# Mutating a helical minibinder against a Hydrogenovibrio LolA-related protein

This site on the LolA-related protein from Hydrogenovibrio poses a mixed chemical problem. Leucines, methionines and aromatic rings lie among charged and polar side chains, so a binder must cover greasy surface while compensating the polar groups it strips of water.

Target sequence: MRGLGRFATLAAAGLLLGSLWLNPAFSAGPNTLAGLLAHWPEPAEITPFEERRYDQMLELTTRYQGQLHYHGANWVAMHYHAPMEGFWQLKDGQFELEFPGQSLSVSLAQMPEIAAMIRPMQFLLSGELDAIRQDFEVEYTEQTNATRWQLLLTAKTLLTTGPRRITIHGHWPEEAPPRVTTVRIDMTSGDWRKLVLNP

Starting minibinder, 84 residues: MSDEDDDDNSPRFIAIVREAPKALKRAARHLDPETRQELVALMLELPELQQLYQVLKKQGSPNIERVERFMAQLIEKFMEVLER

Structure prediction before any mutation:
């Protein structure tokens, strides 16, 4: 039964030889994952966004517009003004949501499951891998030129109603810090969301 | 005249959205972690679906009936998982 471990050890030696030819050091520079995260910018106080939500069962796409408000790590809000007015926020350990006919307030300390679902947002705001590394494998890819980059977050455990994959696209111009341009979340259900920052 | 089929799920759905965190908290002590995570995900979908319903209803969209059916399915799924 432990023979599989011995084959994995030999395969690891072969992978090490292969990785010498495709070593990330050939692409080492300001666009490495470590370099990207080391230069991750603090969010602007106000960031306009557009969001598209696709519901697989309904085959409907809906477009939302709003502003992300960042008041520090203890107060982040998504304010929507189209198609309706409303917001959700993380404030002082509370998840709060206010939309027409809807009011919801939940303590993150009392519902750690909600805290777990918020970790991708915390990563986007902070660049801290610790926020997501328990839940996702992270893959960094340079795009067609060195100023564009992609992060691919693949869920380690697939939940029926959870994210399967998060794709983050960004730009890192030579004379400015990196910035995120789009975030796409593909759910196990077939639903997806796409957030465009600063459209 | 009192045919409220187009609106009969909305008051029940709104009530469930408001009570779902309490119901989840009560049930969560009896559920495994994966089921709790599924319930939290479902609980968070409820408000978003209600938002979609309100937009389509105000617009007079032909998709209202499809959304109402999905609302009923989501409520049923939430209650099913809650009672496991």
């Amino acid at each position: 039964m432990r023979g599989l471990g011995r084959f994995a050890t030999l395969a690891a030696a072969g992978l090490l030889l292969g990785s010498l030819w495709l070593n990330p050091a050939f692409s080492a520079g300001p666009n490495t994952l470590a370099g990207l995260l080391a230069h991750w910018p603090e969010p602007a106080e106000i960031t306009p966004f557009e969001e598209r939500r696709y519901d697989q069962m309904l085959e409907l796409t809906t477009r939302y517009q709003g502003q992300l408000h960042y008041h520090g790590a203890n107060w982040v809000a998504m304010h929507y003004h189209a198609p309706m007015e409303g917001f959700w926020q993380l404030k002082d350990g509370q998840f709060e949501l206010e939309f027409p006919g809807q009011s919801l307030s939940v303590s993150l300390a009392q519902m750690p499951e909600i805290a777990a679902m918020i970790r991708p947002m915390q990563f986007l705001l902070s660049g801290e891998l610790d926020a997501i590394r328990q839940d996702f494998e992270v893959e960094y890819t340079e795009q067609t030129n060195a100023t564009r980059w992609q992060l691919l977050l693949t869920a380690k455990t697939l939940l029926t109603t959870g994210p399967r994959r998060i794709t983050i696209h960004g730009h890192w111009p030579e004379e400015a810090p990196p910035r995120v341009t789009t975030v796409r979340i593909d759910m196990t259900s077939g639903d997806w969301r796409k957030l465009v920052l600063n459209p | 005249m009192s045919d409220e089929d187009d609106d009969d799920n909305s008051p029940r759905f709104i009530a469930i959205v408001r009570e779902a965190p309490k119901a989840l908290k009560r049930a969560a002590r009896h559920l495994d972690p994966e089921t709790r995570q599924e319930l939290v995900a479902l609980m968070l979908e409820l408000p978003e679906l209600q938002q979609l319903y309100q937009v389509l209803k105000k617009q007079g969209s032909p998709n209202i009936e499809r959304v109402e059916r999905f609302m009923a399915q989501l409520i049923e799924k939430f209650m099913e998982v809650l009672e496991r």

All structures and binding outcomes here are computed predictions, not measurements. Each variant is built on the best design so far, called the template, and compared with it.

## Gln37Ala, Ala41Phe, Leu46Ile and Val67Ala

This set of mutations is predicted to underperform the template by a wide margin. In the starting binder, Ala41 rests against target Thr161 and Val67 against target Leu58, while Gln37 and Leu46 only graze the site. The variant has no reliable docked structure. Phenylalanine may be too bulky at position 41, but the four effects cannot be separated.

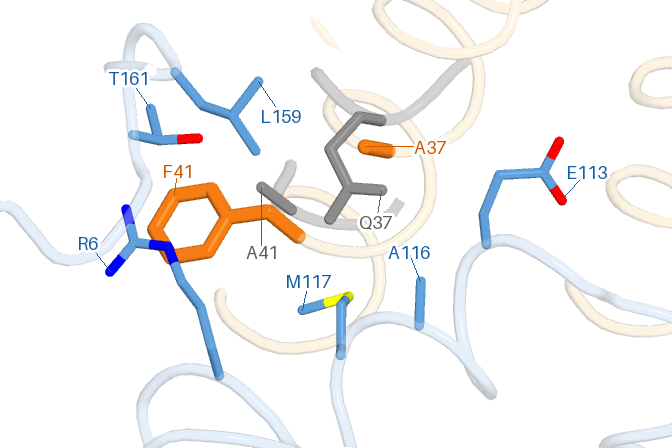
Ala41Phe and Gln37Ala, with old side chains in gray, new ones in orange, and target residues including Glu113, Met117, Leu159 and Thr161 in blue. Each close-up shows one of several predicted models, with close polar atoms joined by dashes; the text goes by what most predictions agree on, which may be fewer bonds.

## Pro21Gly

Predicted binding after Pro21Gly is sharply reduced. Pro21, in binder helix 2, lies against target Leu104 and Val106; with glycine, the binder cannot be placed with confidence. Glycine both removes the ring's nonpolar surface and frees the backbone, which may unsettle the helix.

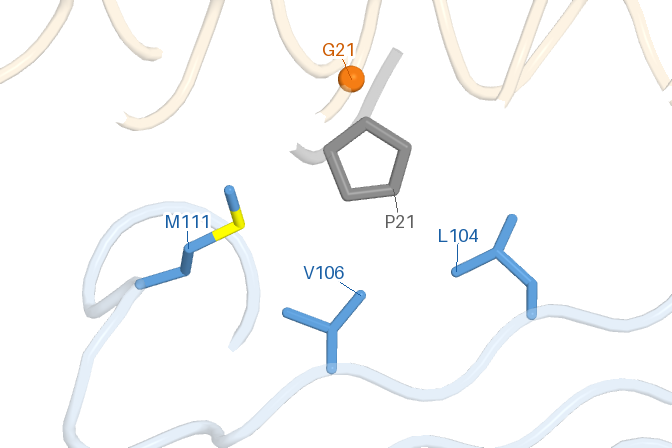
Pro21Gly laid onto the earlier design's pose, with target Leu104, Val106 and Met111.

## Gln37Ala

Here is how Gln37Ala fares alone: it is expected to bind about as well as the template, and is not kept. Binder Gln37 brushes target Glu113, Met117 and Leu159, and alanine still brushes the first two. The amide apparently contributes little.

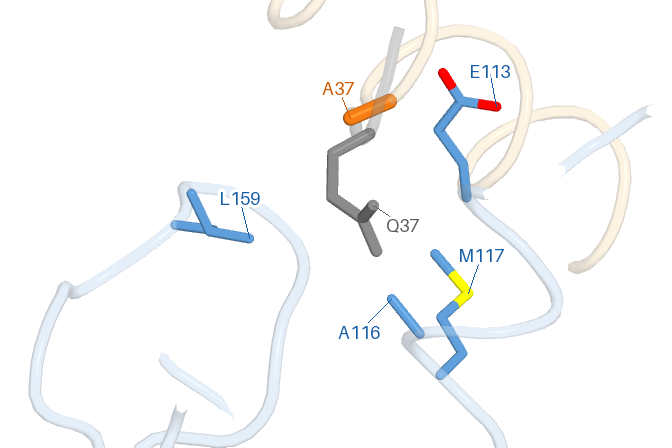
Gln37Ala with target Glu113, Ala116, Met117 and Leu159.

## Leu56His

Next to the template, the Leu56His variant is predicted to bind better, and it becomes the new template. Leu56, in binder helix 3, scarcely reaches target Leu60, whereas histidine packs against it. The flat ring may cover this loop residue well enough to outweigh a weakened contact between binder Val67 and target Leu58.

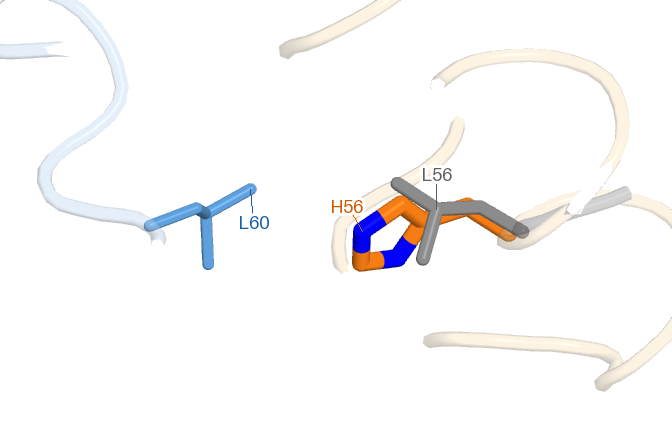
Leu56His with target Leu60.

## Phe70Ile

Engineered into the template, Phe70Ile roughly preserves computed binding and is not carried forward. Either side chain, projecting from binder helix 4, meets target Met57 and Leu58, and binder Leu52 and Val67 now also close on that leucine. This loop seems to need nonpolar cover without requiring an aromatic ring.

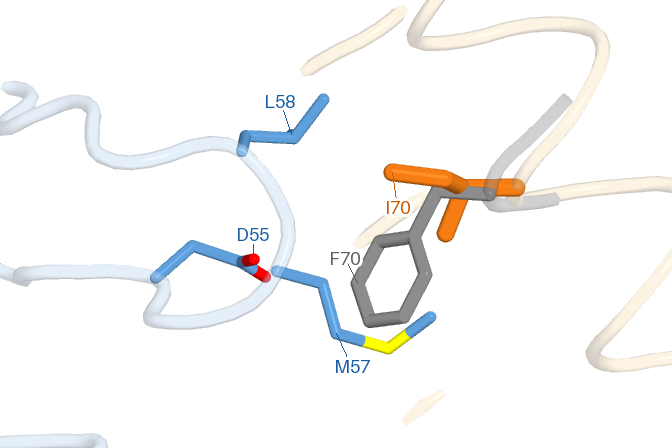
Phe70Ile with target Asp55, Met57 and Leu58.

## Leu44Asn

Versus the template, Leu44Asn is predicted to be much the weaker binder. Leu44, in binder helix 3, sits against target Phe95 and Met117, and the variant yields no dependable complex. Asparagine is similar in size, so the likely trouble is burying an amide against side chains that cannot satisfy its hydrogen bonds.

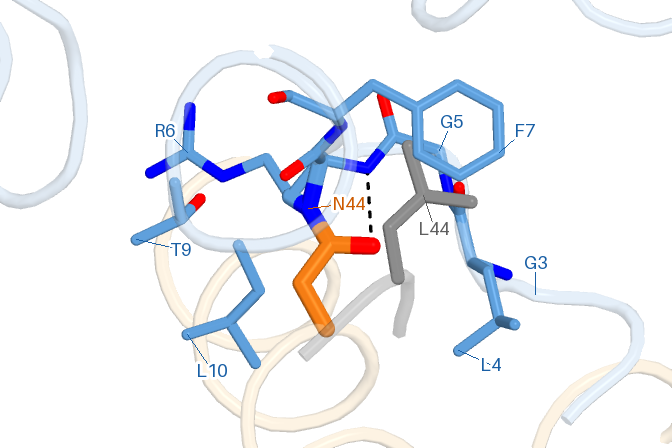
Leu44Asn with target residues including Leu4, Arg6, Phe7 and Leu10.

## Leu24Gly

In the modelling, Leu24Gly underperforms the template. Binder Leu24 covers target Met111, while glycine makes no lasting contact. Packing also lapses between binder Pro21 and target Val106, and between binder Gln50 and target Gln102, although binder Val17 now meets that glutamine. The leucine probably helps seat helix 2.

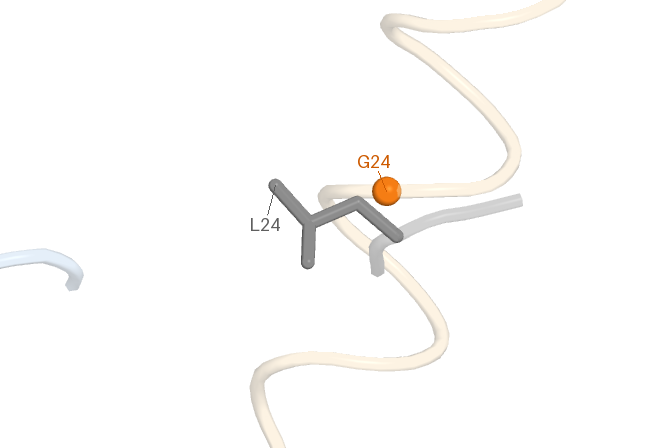
Leu24Gly, with the old binder laid onto the new pose and no target residue near enough to draw.

## Glu45Lys

Computed binding after Glu45Lys is improved, and the lysine joins the template. Binder Glu45 holds a negative charge close to target Asp191. Lysine instead forms salt bridges with both Asp191 and Asp55 of the target, so the gain plausibly comes from turning repulsion into attraction.

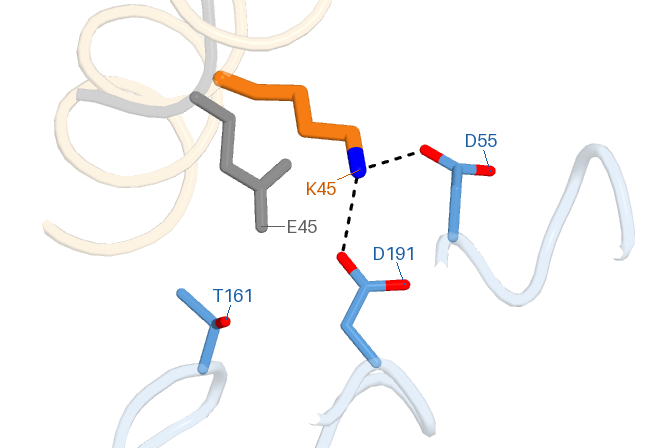
Glu45Lys with target Asp55, Thr161 and Asp191.

## Val67Asp

With Val67Asp, the prediction is that the variant binds far worse. Binder Val67 only skims target Leu58 and Leu60 in the template, yet aspartate leaves no trustworthy binding mode. So light a contact hardly explains the loss. More likely, a carboxylate is costly beside these leucines or disturbs the binder's own helix packing.

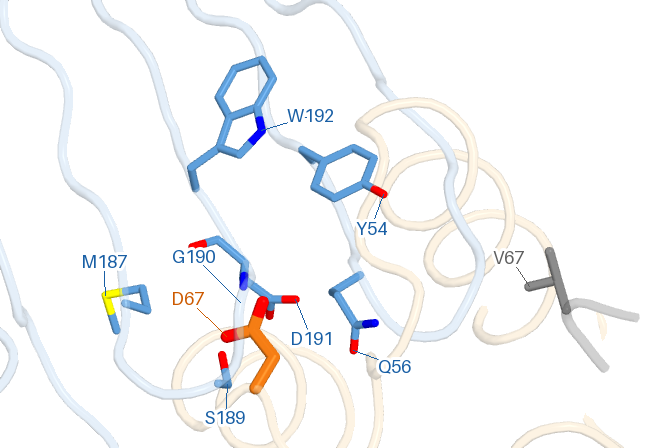
Val67Asp laid onto the earlier design's pose, with target residues including Tyr54, Gln56, Asp191 and Trp192.

## Lys45Leu

Next to the template, Lys45Leu is expected to bind far worse. Leucine cannot replace the binder lysine's salt bridges to target Asp55 and Asp191, and no convincing complex emerges. The original glutamate docks without those bridges, so there may be an added penalty for shielding the aspartates from water with hydrocarbon.

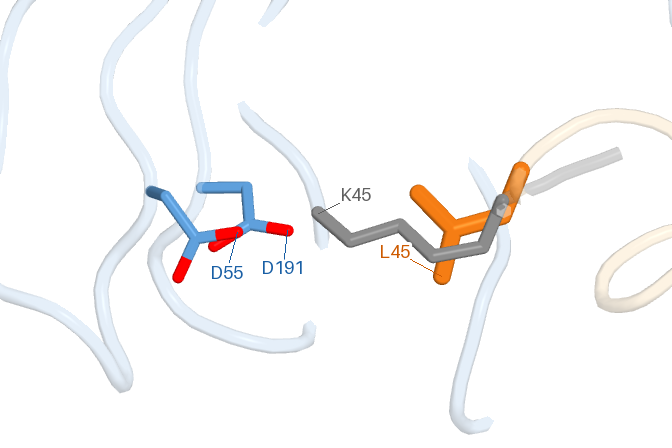
Lys45Leu with target Asp55 and Asp191.

## Glu48Asn

Introduced into the template, Glu48Asn loosens predicted binding. Binder Glu48 forms a salt bridge with target Arg193; the shorter, neutral asparagine hydrogen-bonds to target Tyr64 instead. Binder Pro47 also loses its packing against target Leu97 and its backbone hydrogen bond to target Gln102. The new bond appears to be poor compensation.

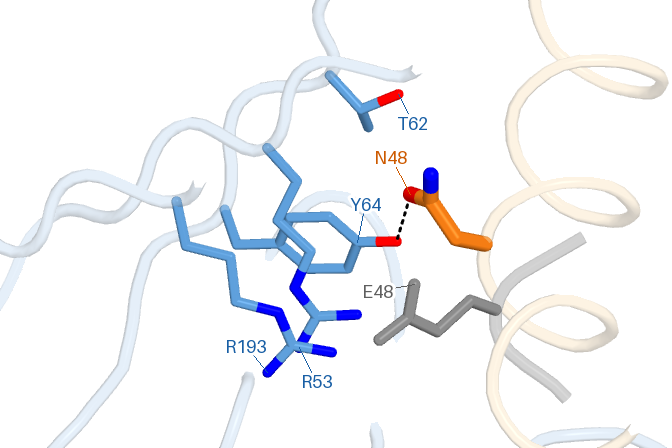
Glu48Asn with target Arg53, Thr62, Tyr64 and Arg193.

## Lys58Asn

Versus the template, Lys58Asn is computed to be the stronger binder, and it is carried forward. Neither residue at binder position 58 makes a persistent target contact, and binder Gln54 loses a hydrogen bond to the backbone of target Pro100. The contacts do not explain this gain.

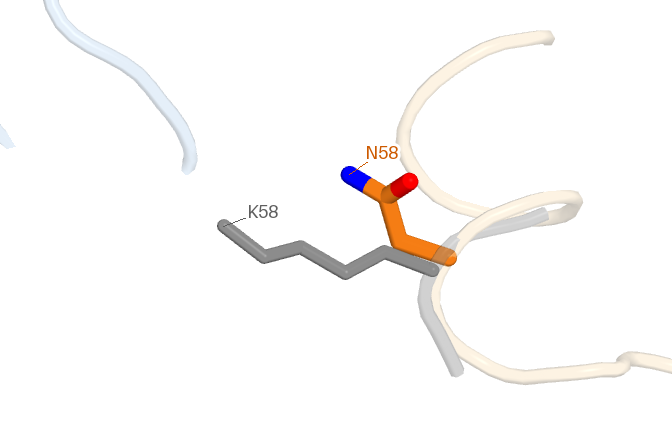
Lys58Asn, with no target residue close enough to draw.

## Arg29Leu

The Arg29Leu variant roughly matches the template in predicted binding and is not kept. Neither side chain on binder helix 2 engages the target, which may be why trading charge for hydrocarbon matters so little.

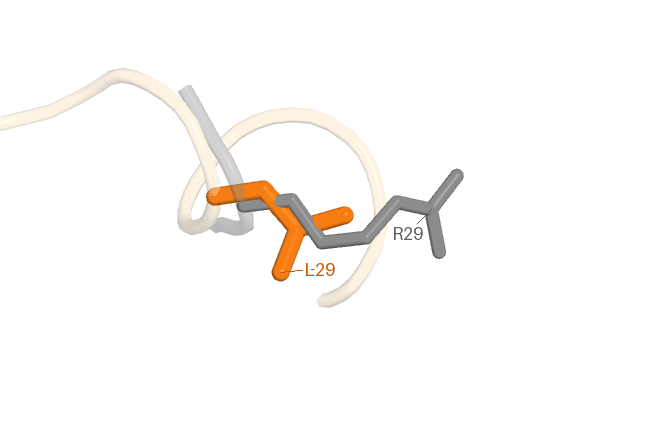
Arg29Leu, with no target residue within drawing range.

## Ile16Arg, Pro21Thr, Pro47Leu and Leu52Thr

Modelled binding after these four mutations is improved, and all enter the template. Binder position 16 stays out of contact. Thr21 only grazes target Leu104, where proline packs against Leu104 and Val106. Binder Leu47 keeps the backbone hydrogen bond to target Gln102 and now packs against that residue rather than target Leu97. Binder position 52 shifts its light contacts from target Leu58, Leu60 and Thr62 to Thr62 and Tyr64.

Elsewhere, binder Lys25 gains backbone-mediated hydrogen bonds with target Ser105 and Gln110, plus packing against Met111. Binder Val40 loses target Ile114, and binder Gln51 loses its bond to target Tyr64. Replacing two helical prolines may let the helices settle better, but no single mutation can be credited.

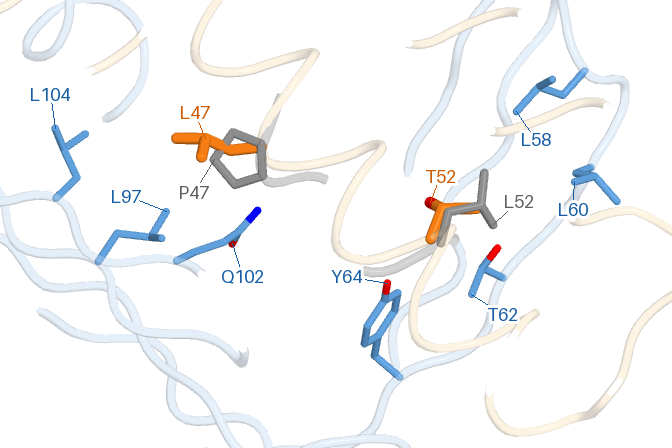
Pro47Leu and Leu52Thr with target residues including Leu58, Thr62, Tyr64, Leu97 and Gln102.

## Glu65Val

As for Glu65Val, it is predicted to bind about the same, so the template stands. Neither residue at this position in binder helix 4 holds onto the target. New contacts elsewhere, including a hydrogen bond from binder Gln50 to target Gln102, bring no evident benefit.

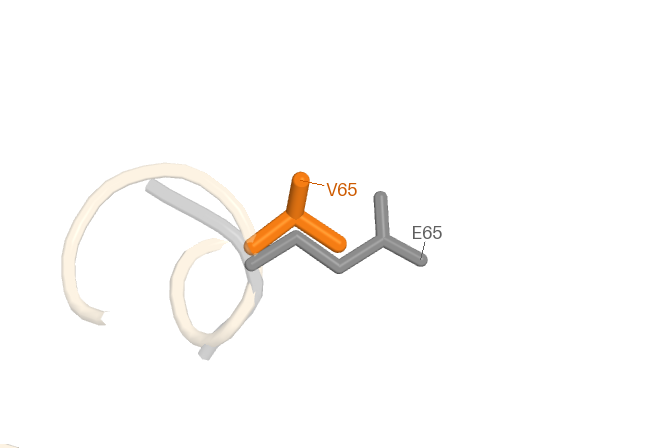
Glu65Val, with no target residue near enough to show.

## Val67Ala

Next to the template, Val67Ala alone is expected to bind about equally well, and it is not adopted. The binder's valine skims target Leu58 and Leu60, whereas alanine nestles against Leu58. Other contacts are traded: binder Leu49 gains target Leu58, for instance, while binder Val55 loses target Tyr64. Tolerance of alanine suggests that aspartate's problem here is its charge.

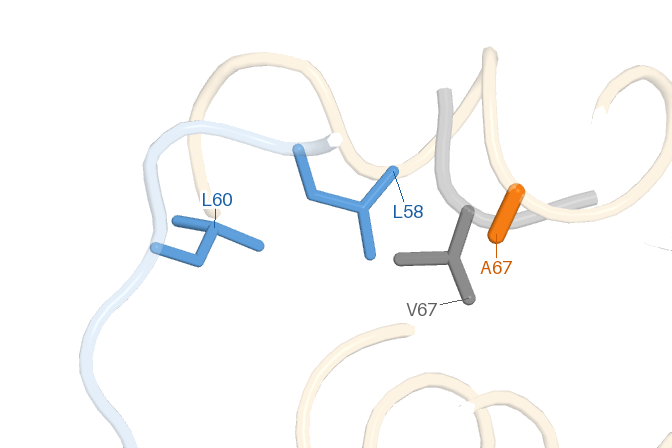
Val67Ala with target Leu58 and Leu60.

## Val17Thr

Built into the template, Val17Thr leaves computed binding essentially intact and is not retained. Threonine swaps a methyl for a hydroxyl with little change in shape, and neither binder residue makes sustained contact with the target.

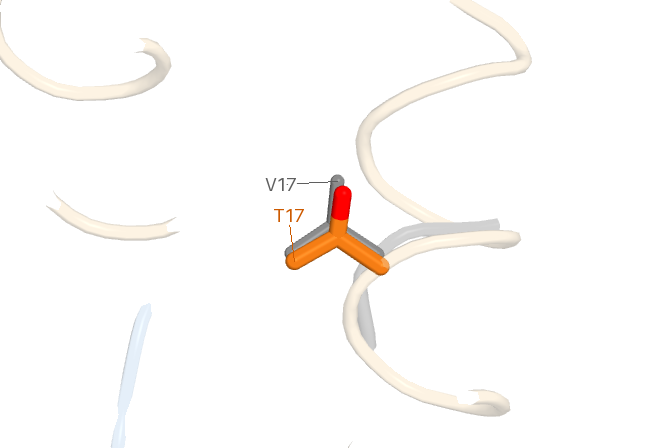
Val17Thr, with no target residue close enough to appear.

## The design with Ile16Arg, Pro21Thr, Glu45Lys, Pro47Leu, Leu52Thr, Leu56His and Lys58Asn

The best design carries these seven mutations. It is predicted to bind far better than the start, with a confidently modelled interface.

Final sequence: MSDEDDDDNSPRFIARVREATKALKRAARHLDPETRQELVALMLKLLELQQTYQVHKNQGSPNIERVERFMAQLIEKFMEVLER

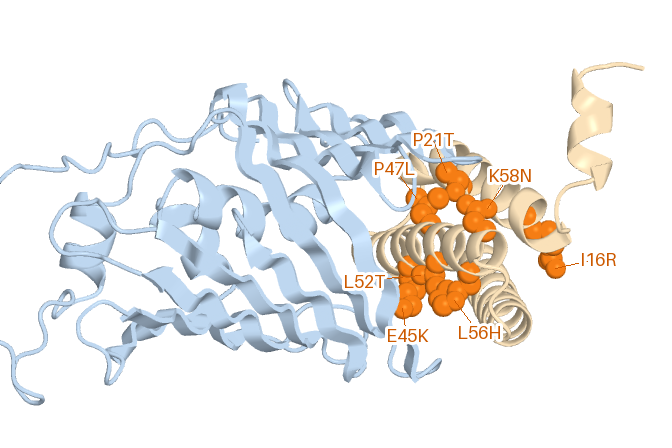
The whole final complex, with the target pale blue, the binder pale orange and side chains that differ from the start as orange spheres.

The predictions favor a binder whose helix 3 combines nonpolar packing with matched charges. That means a hydrophobic residue at 44 against target Met117, a cation at 45 for target Asp55 and Asp191, and an anion at 48 for target Arg193. Binder Gln51 hydrogen-bonds to target Arg53 and Gln102, though no variant tests it.

On the flanks, they favor leucine at binder position 24 over target Met111, histidine at 56 against target Leu60, and a sizeable hydrophobe at 70 on target Met57 and Leu58. Valine or alanine serves at binder position 67. Asparagine at binder position 58 is favored for unclear reasons, and the mutations at 16, 21, 47 and 52 are supported only as a group.

Within the binder, the predictions argue against glycine at 21 or 24, asparagine at 44 or 48, glutamate or leucine at 45, and aspartate at 67.